Mutating a nanobody against a HigA family antidote protein

The target, a bacterial addiction module antidote protein of the HigA family: MRLKSPTTTNNVSRKLPKNRPPTHPGEMLLEEFIKPLNITQTKLAQKLGVSYPRLNEIIKGRRSVTPDTALRLSYVLGMSADFWLGLQQDWDLWHAMNGPKAIEIQKLQPLSIVRENLA

The starting binder, a nanobody of 125 residues: EVQLLESGGGEVQPGGSLRLSCAASGFTLGYFPMSWYRQAPGKQREWVSTIEYDGKTNYAESVKGRFTISRDNAKNTLYLQMSSLRAEDTAVYYCAKVLLASVLLGLKNPEPNYWGQGTLVTVKP

Folding the sequences together gives this model.
């Protein structure tokens, strides 16, 4: 099956960097929003309606961005919820592709009918 | 650390074409607005083109229809395809990363927070 996108070069495997992990969602929050906007994590947590530990753990990479968090971020910071969830998805996918089960997964074979359509 | 390394500059005849590349390291290029700027000798640096984080592109009027900005997220690389080059296109071309929070500020041409070292393009008679 071939996927075509008029505005992007590829929506699946080529969205991820080959040789490095993608930007961490917590790094994005800290370096691109909190620091440049000169706000504190405490203030941002208040605006998001979440506890400080919940926000801090996301920033440190110890808590995932969930749909609830992504929606809150989108209303407060103006990026779409899809943007925030996409960062988490790319991070998780990259680590799965480079994690301890990666070799096992790479050895999986397509079903016969699927393999013929991939060629 | 964030690094931007331009390449592909050189000498070209009027009407010719060049493709500039900007290899990014230290961040995921496709998540950020990325821009090309240029600076002719003795002139101020001027904006050329931007690709937004969502893939939308914008161009300075002087290059519209002749230049195409693009990116390859797997290679973490930004491109500028230049065609129908003119003498006034002679400049040092800079790759630039734009602060993502600028989306909240609604700025048309926000100041980049990181710059490359530049690559020289010379259009000769």
């Amino acid at each position: 099956m071939r996927l075509k996108s008029p505005t992007t070069t590829n929506n699946v495997s080529r969205k991820l960097p080959k040789n490095r992990p993608p930007t961490h969602p917590g790094e994005m929050l800290l370096e691109e929003f909190i620091k440049p906007l000169n706000i504190t994590q405490t203030k941002l947590a208040q605006k998001l309606g979440v506890s400080y530990p919940r926000l801090n753990e996301i920033i440190k990479g110890r808590r995932s961005v969930t749909p609830d968090t992504a929606l809150r971020l989108s209303y407060v910071l103006g990026m779409s919820a899809d943007f925030w969830l996409g960062l988490q998805q790319d991070w998780d996918l990259w680590h799965a592709m480079n994690g301890p089960k990666a070799i096992e997964i790479q050895k999986l074979q397509p079903l016969s009918i699927v393999r013929e359509n991939l060629a | 650390e964030v690094q931007l390394l331009e390449s592909g500059g050189g000498e070209v005849q009027p009407g010719g074409s060049l493709r500039l590349s900007c290899a990014a390291s230290g961040f995921t290029l496709g998540y950020f607005p990325m821009s090309w700027y240029r600076q002719a000798p003795g002139k101020q640096r001027e904006w050329v083109s931007t690709i937004e984080y969502d893939g939308k592109t914008n161009y300075a009027e002087s290059v519209k229809g002749r230049f195409t900005i693009s990116r390859d997220n797997a290679k973490n690389t930004l491109y500028l395809q230049m065609s129908s080059l003119r003498a006034e296109d002679t400049a040092v071309y800079y790759c630039a990363k734009v602060l993502l929070a600028s989306v909240l500020l609604g700025l048309k041409n926000p100041e980049p927070n990181y710059w490359g070292q530049g690559t020289l393009v010379t259009v000769k008679p």

The site combines a hydrophobic patch on the target (M28, F33, P36, L37, L77, M79, F83 and L87) with the acidic residues E32 and D90 and a loop running from L16 to T23. Residues are numbered sequentially along each chain, without an antibody numbering scheme. All structures and outcomes here are computed predictions, and none comes from a binding measurement. Each variant is built from and compared with the reference, the best design so far.

1. V103M, in CDR3, leaves predicted stability about the same, and the starting design remains the reference. Valine rests against target M79, whereas the longer methionine only grazes it, so close packing here seems to matter little.

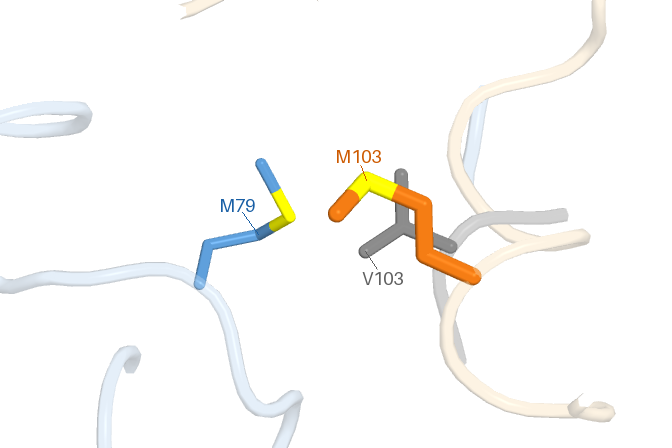
V103M beside target M79, with the old side chain in gray, the new one in orange and the target in blue. The close-ups each come from a single predicted structure, whose polar contacts are dashed; the text goes by what most predictions agree on, which may be fewer bonds.

2. Y53W, in CDR2, makes no appreciable predicted difference and is set aside. Tyrosine and tryptophan both lie against target M79 and F83. Either aromatic ring suits this nonpolar surface, and the larger one finds no new partner.

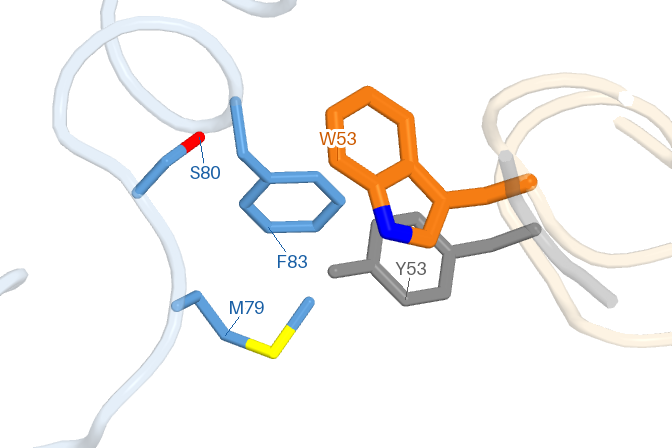
Y53W with target M79, S80 and F83.

3. L104Y, in CDR3, is predicted to be neutral and is not kept. Leucine contacts target F33, L77 and G78; tyrosine retains L77 and hydrogen-bonds to the backbone of target V76. Binder L105 gains contact with target L37, but binder L100 loses target M79 and F83, and binder T28 loses target P22. These changes may roughly cancel.

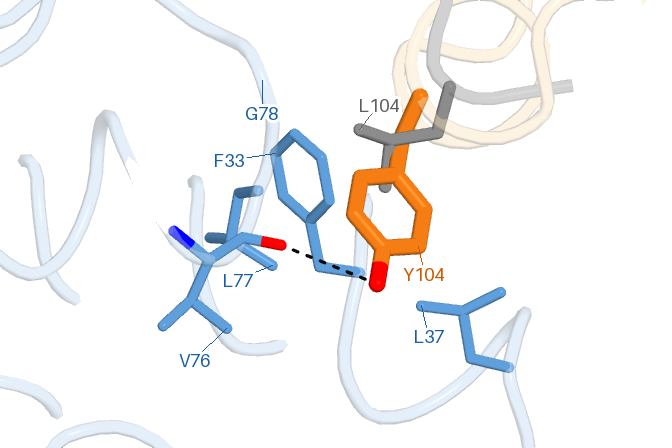
L104Y with target F33, L37, V76, L77 and G78.

4. With N58K, in CDR2, the prediction is essentially unchanged and the reference stands. Neither side chain makes a lasting contact with the target, so the added charge has no evident partner. Binder T28 loses its contact with target P22 at no apparent cost.

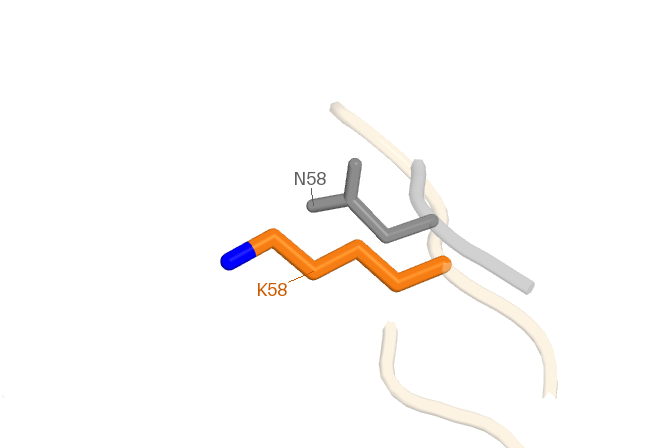
N58K, with no target residue near enough to be drawn.

5. L100R, in CDR3, is predicted to destabilize the complex and is rejected. Leucine sits among target M28, E32, F33, M79 and F83, and its backbone hydrogen-bonds to E32. The variant cannot be placed reliably, so its contacts are unknown. A plausible cause is the cost of burying a charge in largely hydrophobic surroundings.

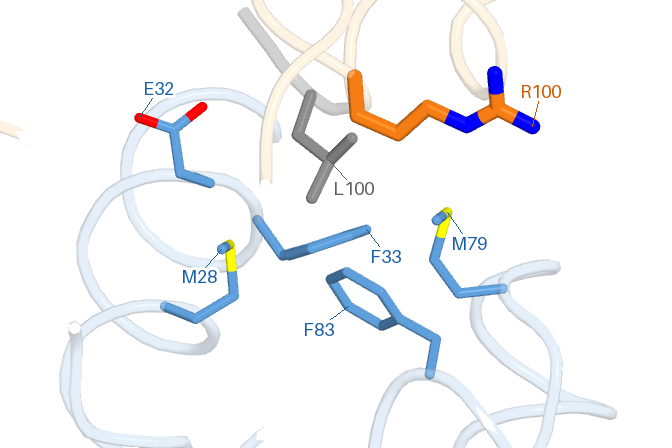
L100R with target M28, E32, F33, M79 and F83.

6. F27D, in CDR1, gives a predicted loss and is discarded. Phenylalanine only brushes target T23, and the variant has no dependable bound model, so direct contacts do not explain the result. The ring may support the shape of CDR1 in a way that a small, charged aspartate cannot.

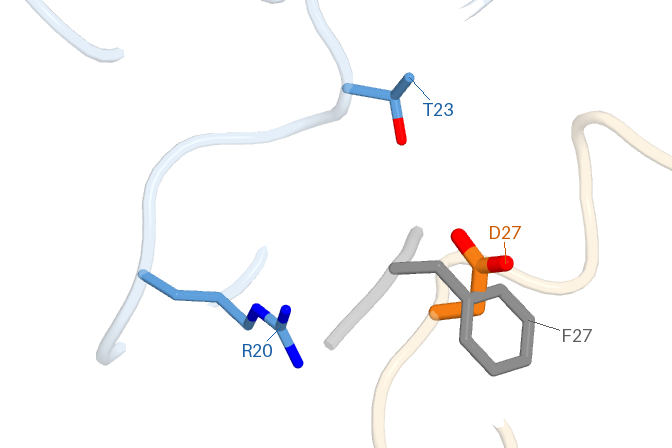
F27D with target R20 and T23.

7. G26D, in CDR1, yields neither a predicted gain nor a loss, and glycine stays. A glancing contact with target R20 becomes a hydrogen bond from the backbone of the new aspartate. Despite the opposite charges, no salt bridge appears, which may be why the mutation adds so little.

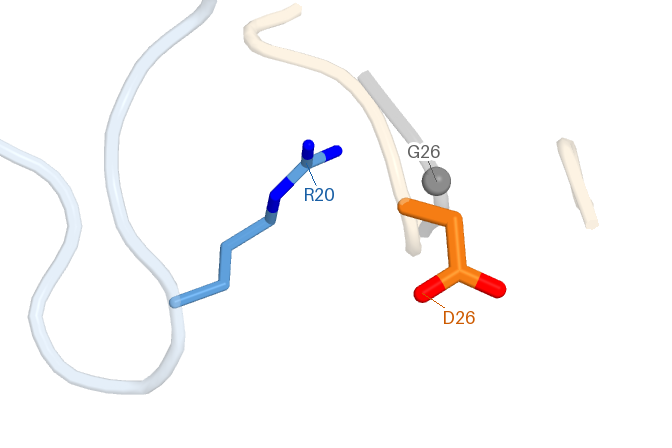
G26D with target R20.

8. L100K brings a predicted loss, and the reference is retained. Leucine's nonpolar side chain fits against target M28, F33, M79 and F83, while the lysine variant has no trustworthy placement. Together with the arginine result, this suggests that the pocket disfavors long, positively charged side chains, even with target E32 close by.

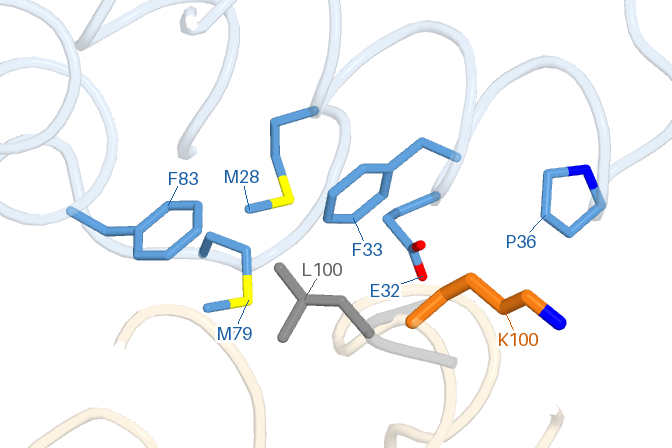
L100K with target M28, E32, F33, P36, M79 and F83.

9. F32M, in CDR1, has little effect on predicted stability and is not adopted. Methionine lies against target M28 and E32, as phenylalanine does, although binder T28 loses contact with target P22. An aromatic ring thus appears dispensable at binder position 32.

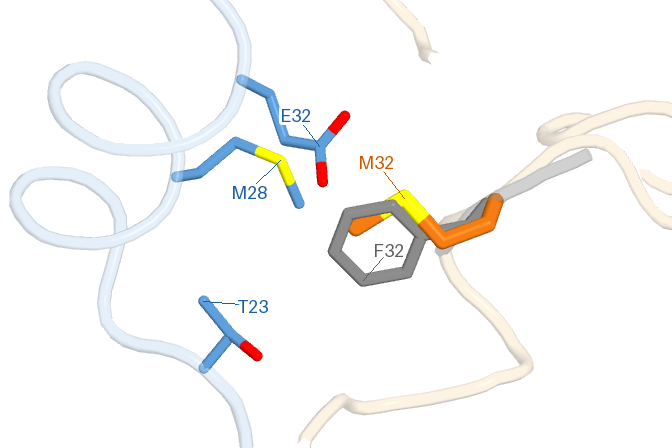
F32M with target T23, M28 and E32.

10. L99H, in CDR3, is predicted to destabilize the complex, so leucine stays. Leucine leans on target E32 and P36. Histidine keeps the P36 contact and hydrogen-bonds to E32, while neighboring binder L100 stops packing against that glutamate. The new polar bond, which must compete with water, probably fails to repay the lost packing.

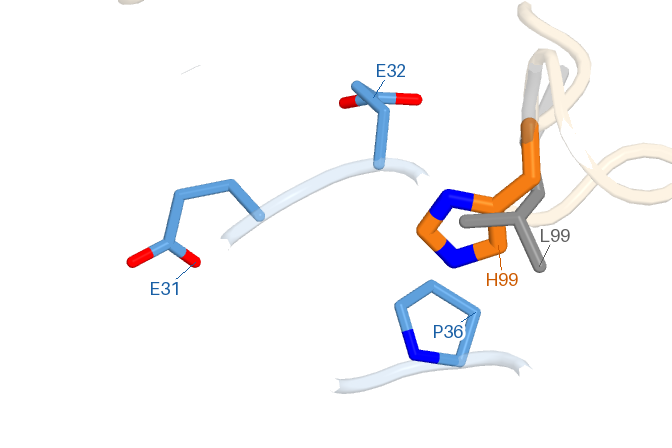
L99H with target E31, E32 and P36.

11. Y31K, in CDR1, causes a large predicted loss and is rejected. Tyrosine contacts target P22, T23, M28, L87 and D90 and hydrogen-bonds to D90. No reliable bound arrangement emerges for the variant. Lysine could in principle pair with that aspartate, but it presumably cannot replace the broad packing surface of the ring.

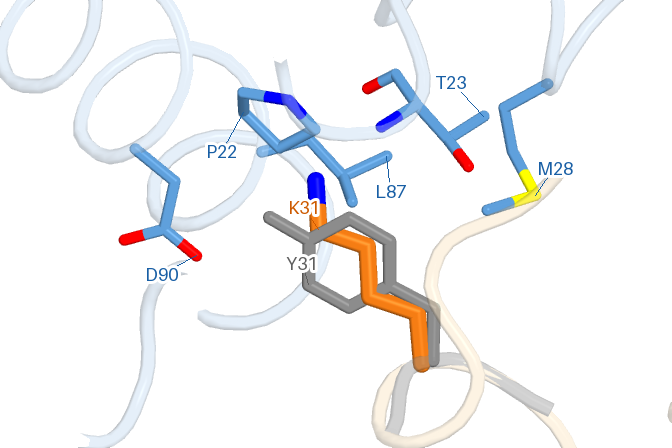
Y31K, with the variant laid onto the reference pose, beside target P22, T23, M28, L87 and D90.

12. F32L produces a predicted gain, and this variant becomes the reference. Leucine keeps the contacts with target M28 and E32. Nearby, binder T28 exchanges its hydrogen bonding with target T23 for a bond to the backbone of target P21. Since phenylalanine, methionine and leucine all reach the same partners, the advantage may lie in leucine's compact, branched shape, which could let CDR1 settle differently.

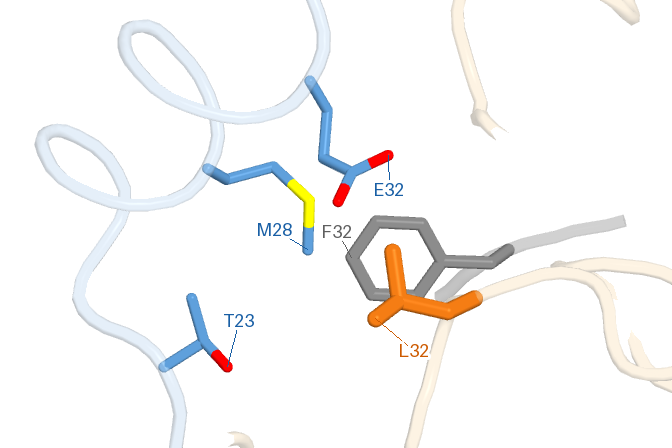
F32L with target T23, M28 and E32.

13. L99F leaves the prediction about level and is not carried forward. In the current reference, leucine contacts target P36; phenylalanine also reaches target E32, without evident benefit. Set beside the histidine result, this suggests that nonpolar character matters more than size at this position.

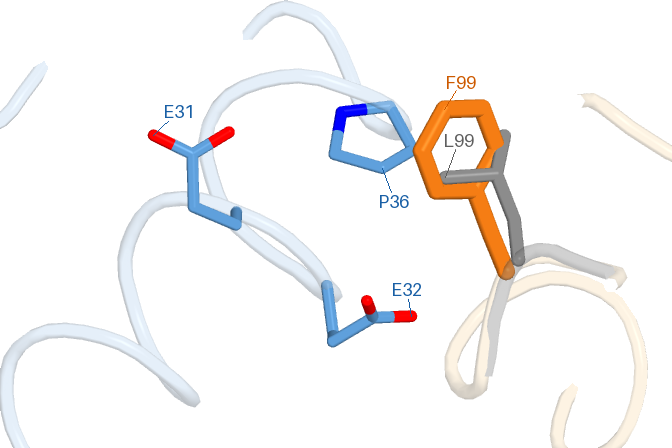
L99F with target E31, E32 and P36.

14. L100H is predicted to stabilize the complex and joins F32L in the reference. Histidine preserves the backbone hydrogen bond to target E32 and the packing against E32, F33 and F83, but gives up M79. Binder A101 shifts from target F33 to P36. The contacts alone do not explain the gain. Unlike arginine and lysine, however, histidine is compact and usually uncharged, and its ring may suit the neighboring phenylalanines.

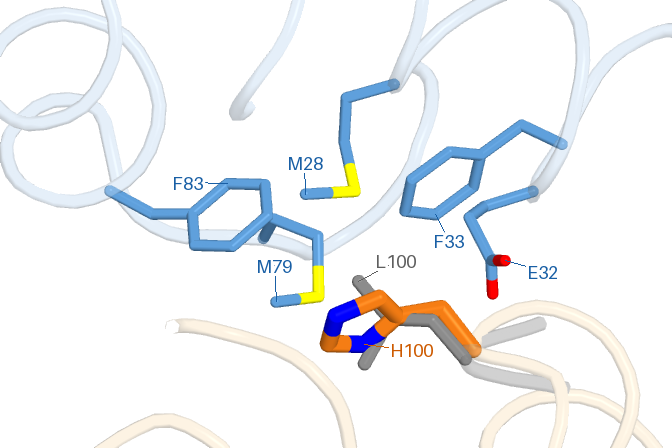
L100H with target M28, E32, F33, M79 and F83.

15. Y53W, now made alongside F32L and L100H, gives a predicted gain and enters the reference. The ring's partners are still target M79 and F83, while binder L104 moves from target M79 to L77. The same mutation is neutral in variant 2, so its value depends on the surrounding sequence. Perhaps the larger ring fits better once binder residue 100 has left M79, but the comparison cannot tell which of the earlier mutations is responsible.

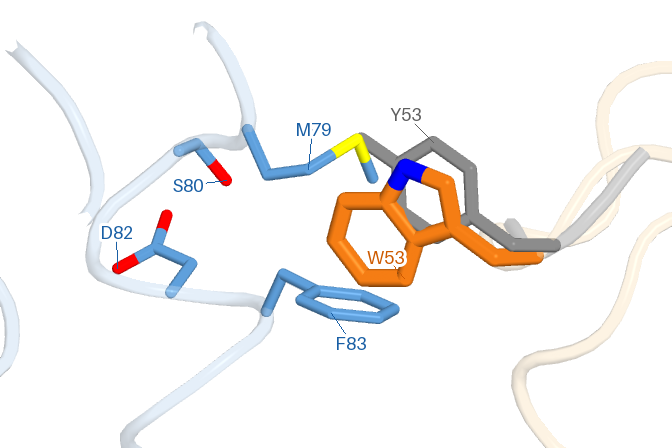
Y53W with target M79, S80, D82 and F83.

16. T28R, in CDR1, results in a predicted loss, and threonine is retained. Threonine touches target P17 and hydrogen-bonds to R20 and the backbone of P21. Arginine keeps the P17 contact but loses those bonds and brings its positive charge close to target R20. Binder A74 also loses its backbone hydrogen bond with target K18. Repulsion and lost hydrogen bonding probably both contribute.

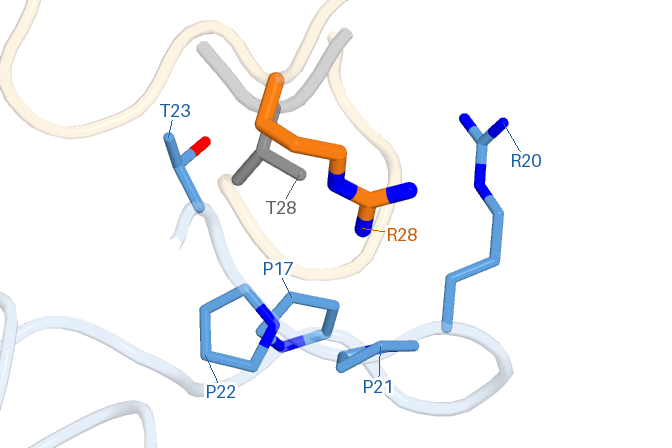
T28R with target P17, R20, P21, P22 and T23.

The best design carries F32L, L100H and Y53W. It shows a large predicted gain over the starting nanobody, and its interface is modelled with confidence.

Its sequence: EVQLLESGGGEVQPGGSLRLSCAASGFTLGYLPMSWYRQAPGKQREWVSTIEWDGKTNYAESVKGRFTISRDNAKNTLYLQMSSLRAEDTAVYYCAKVLHASVLLGLKNPEPNYWGQGTLVTVKP

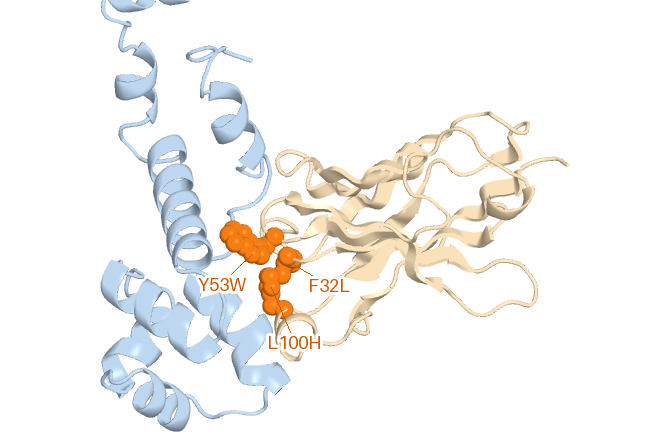
The whole final complex, with the target in pale blue, the binder in pale orange and the side chains that differ from the start as orange spheres.

Against this target, the predictions favor a binder that covers the hydrophobic patch with uncharged side chains. In CDR1, they favor tyrosine at 31, which in the final model lies against target F83, G86, L87 and D90 and hydrogen-bonds to D90 and the G86 backbone. Leucine at 32 suits target M28 and E32, and a small hydrogen-bonding threonine at 28 suits the target loop around R20. Histidine is preferred at 100, next to target F33 and F83. With binder L32 and H100 in place, tryptophan is preferred at 53, over target M79 and F83.

Position 99 is best kept nonpolar, with leucine or phenylalanine against target P36. Binder A101, L104 and L105 extend the cover over target F33, P36, L37 and L77, and binder K97 forms a salt bridge with target E32, although no variant tests its contribution. The mutations tried at binder positions 26, 58, 103 and 104 make little difference. The predictions argue against arginine or lysine at 100, arginine at 28, histidine at 99, aspartate at 27 and, most strongly, lysine in place of Y31.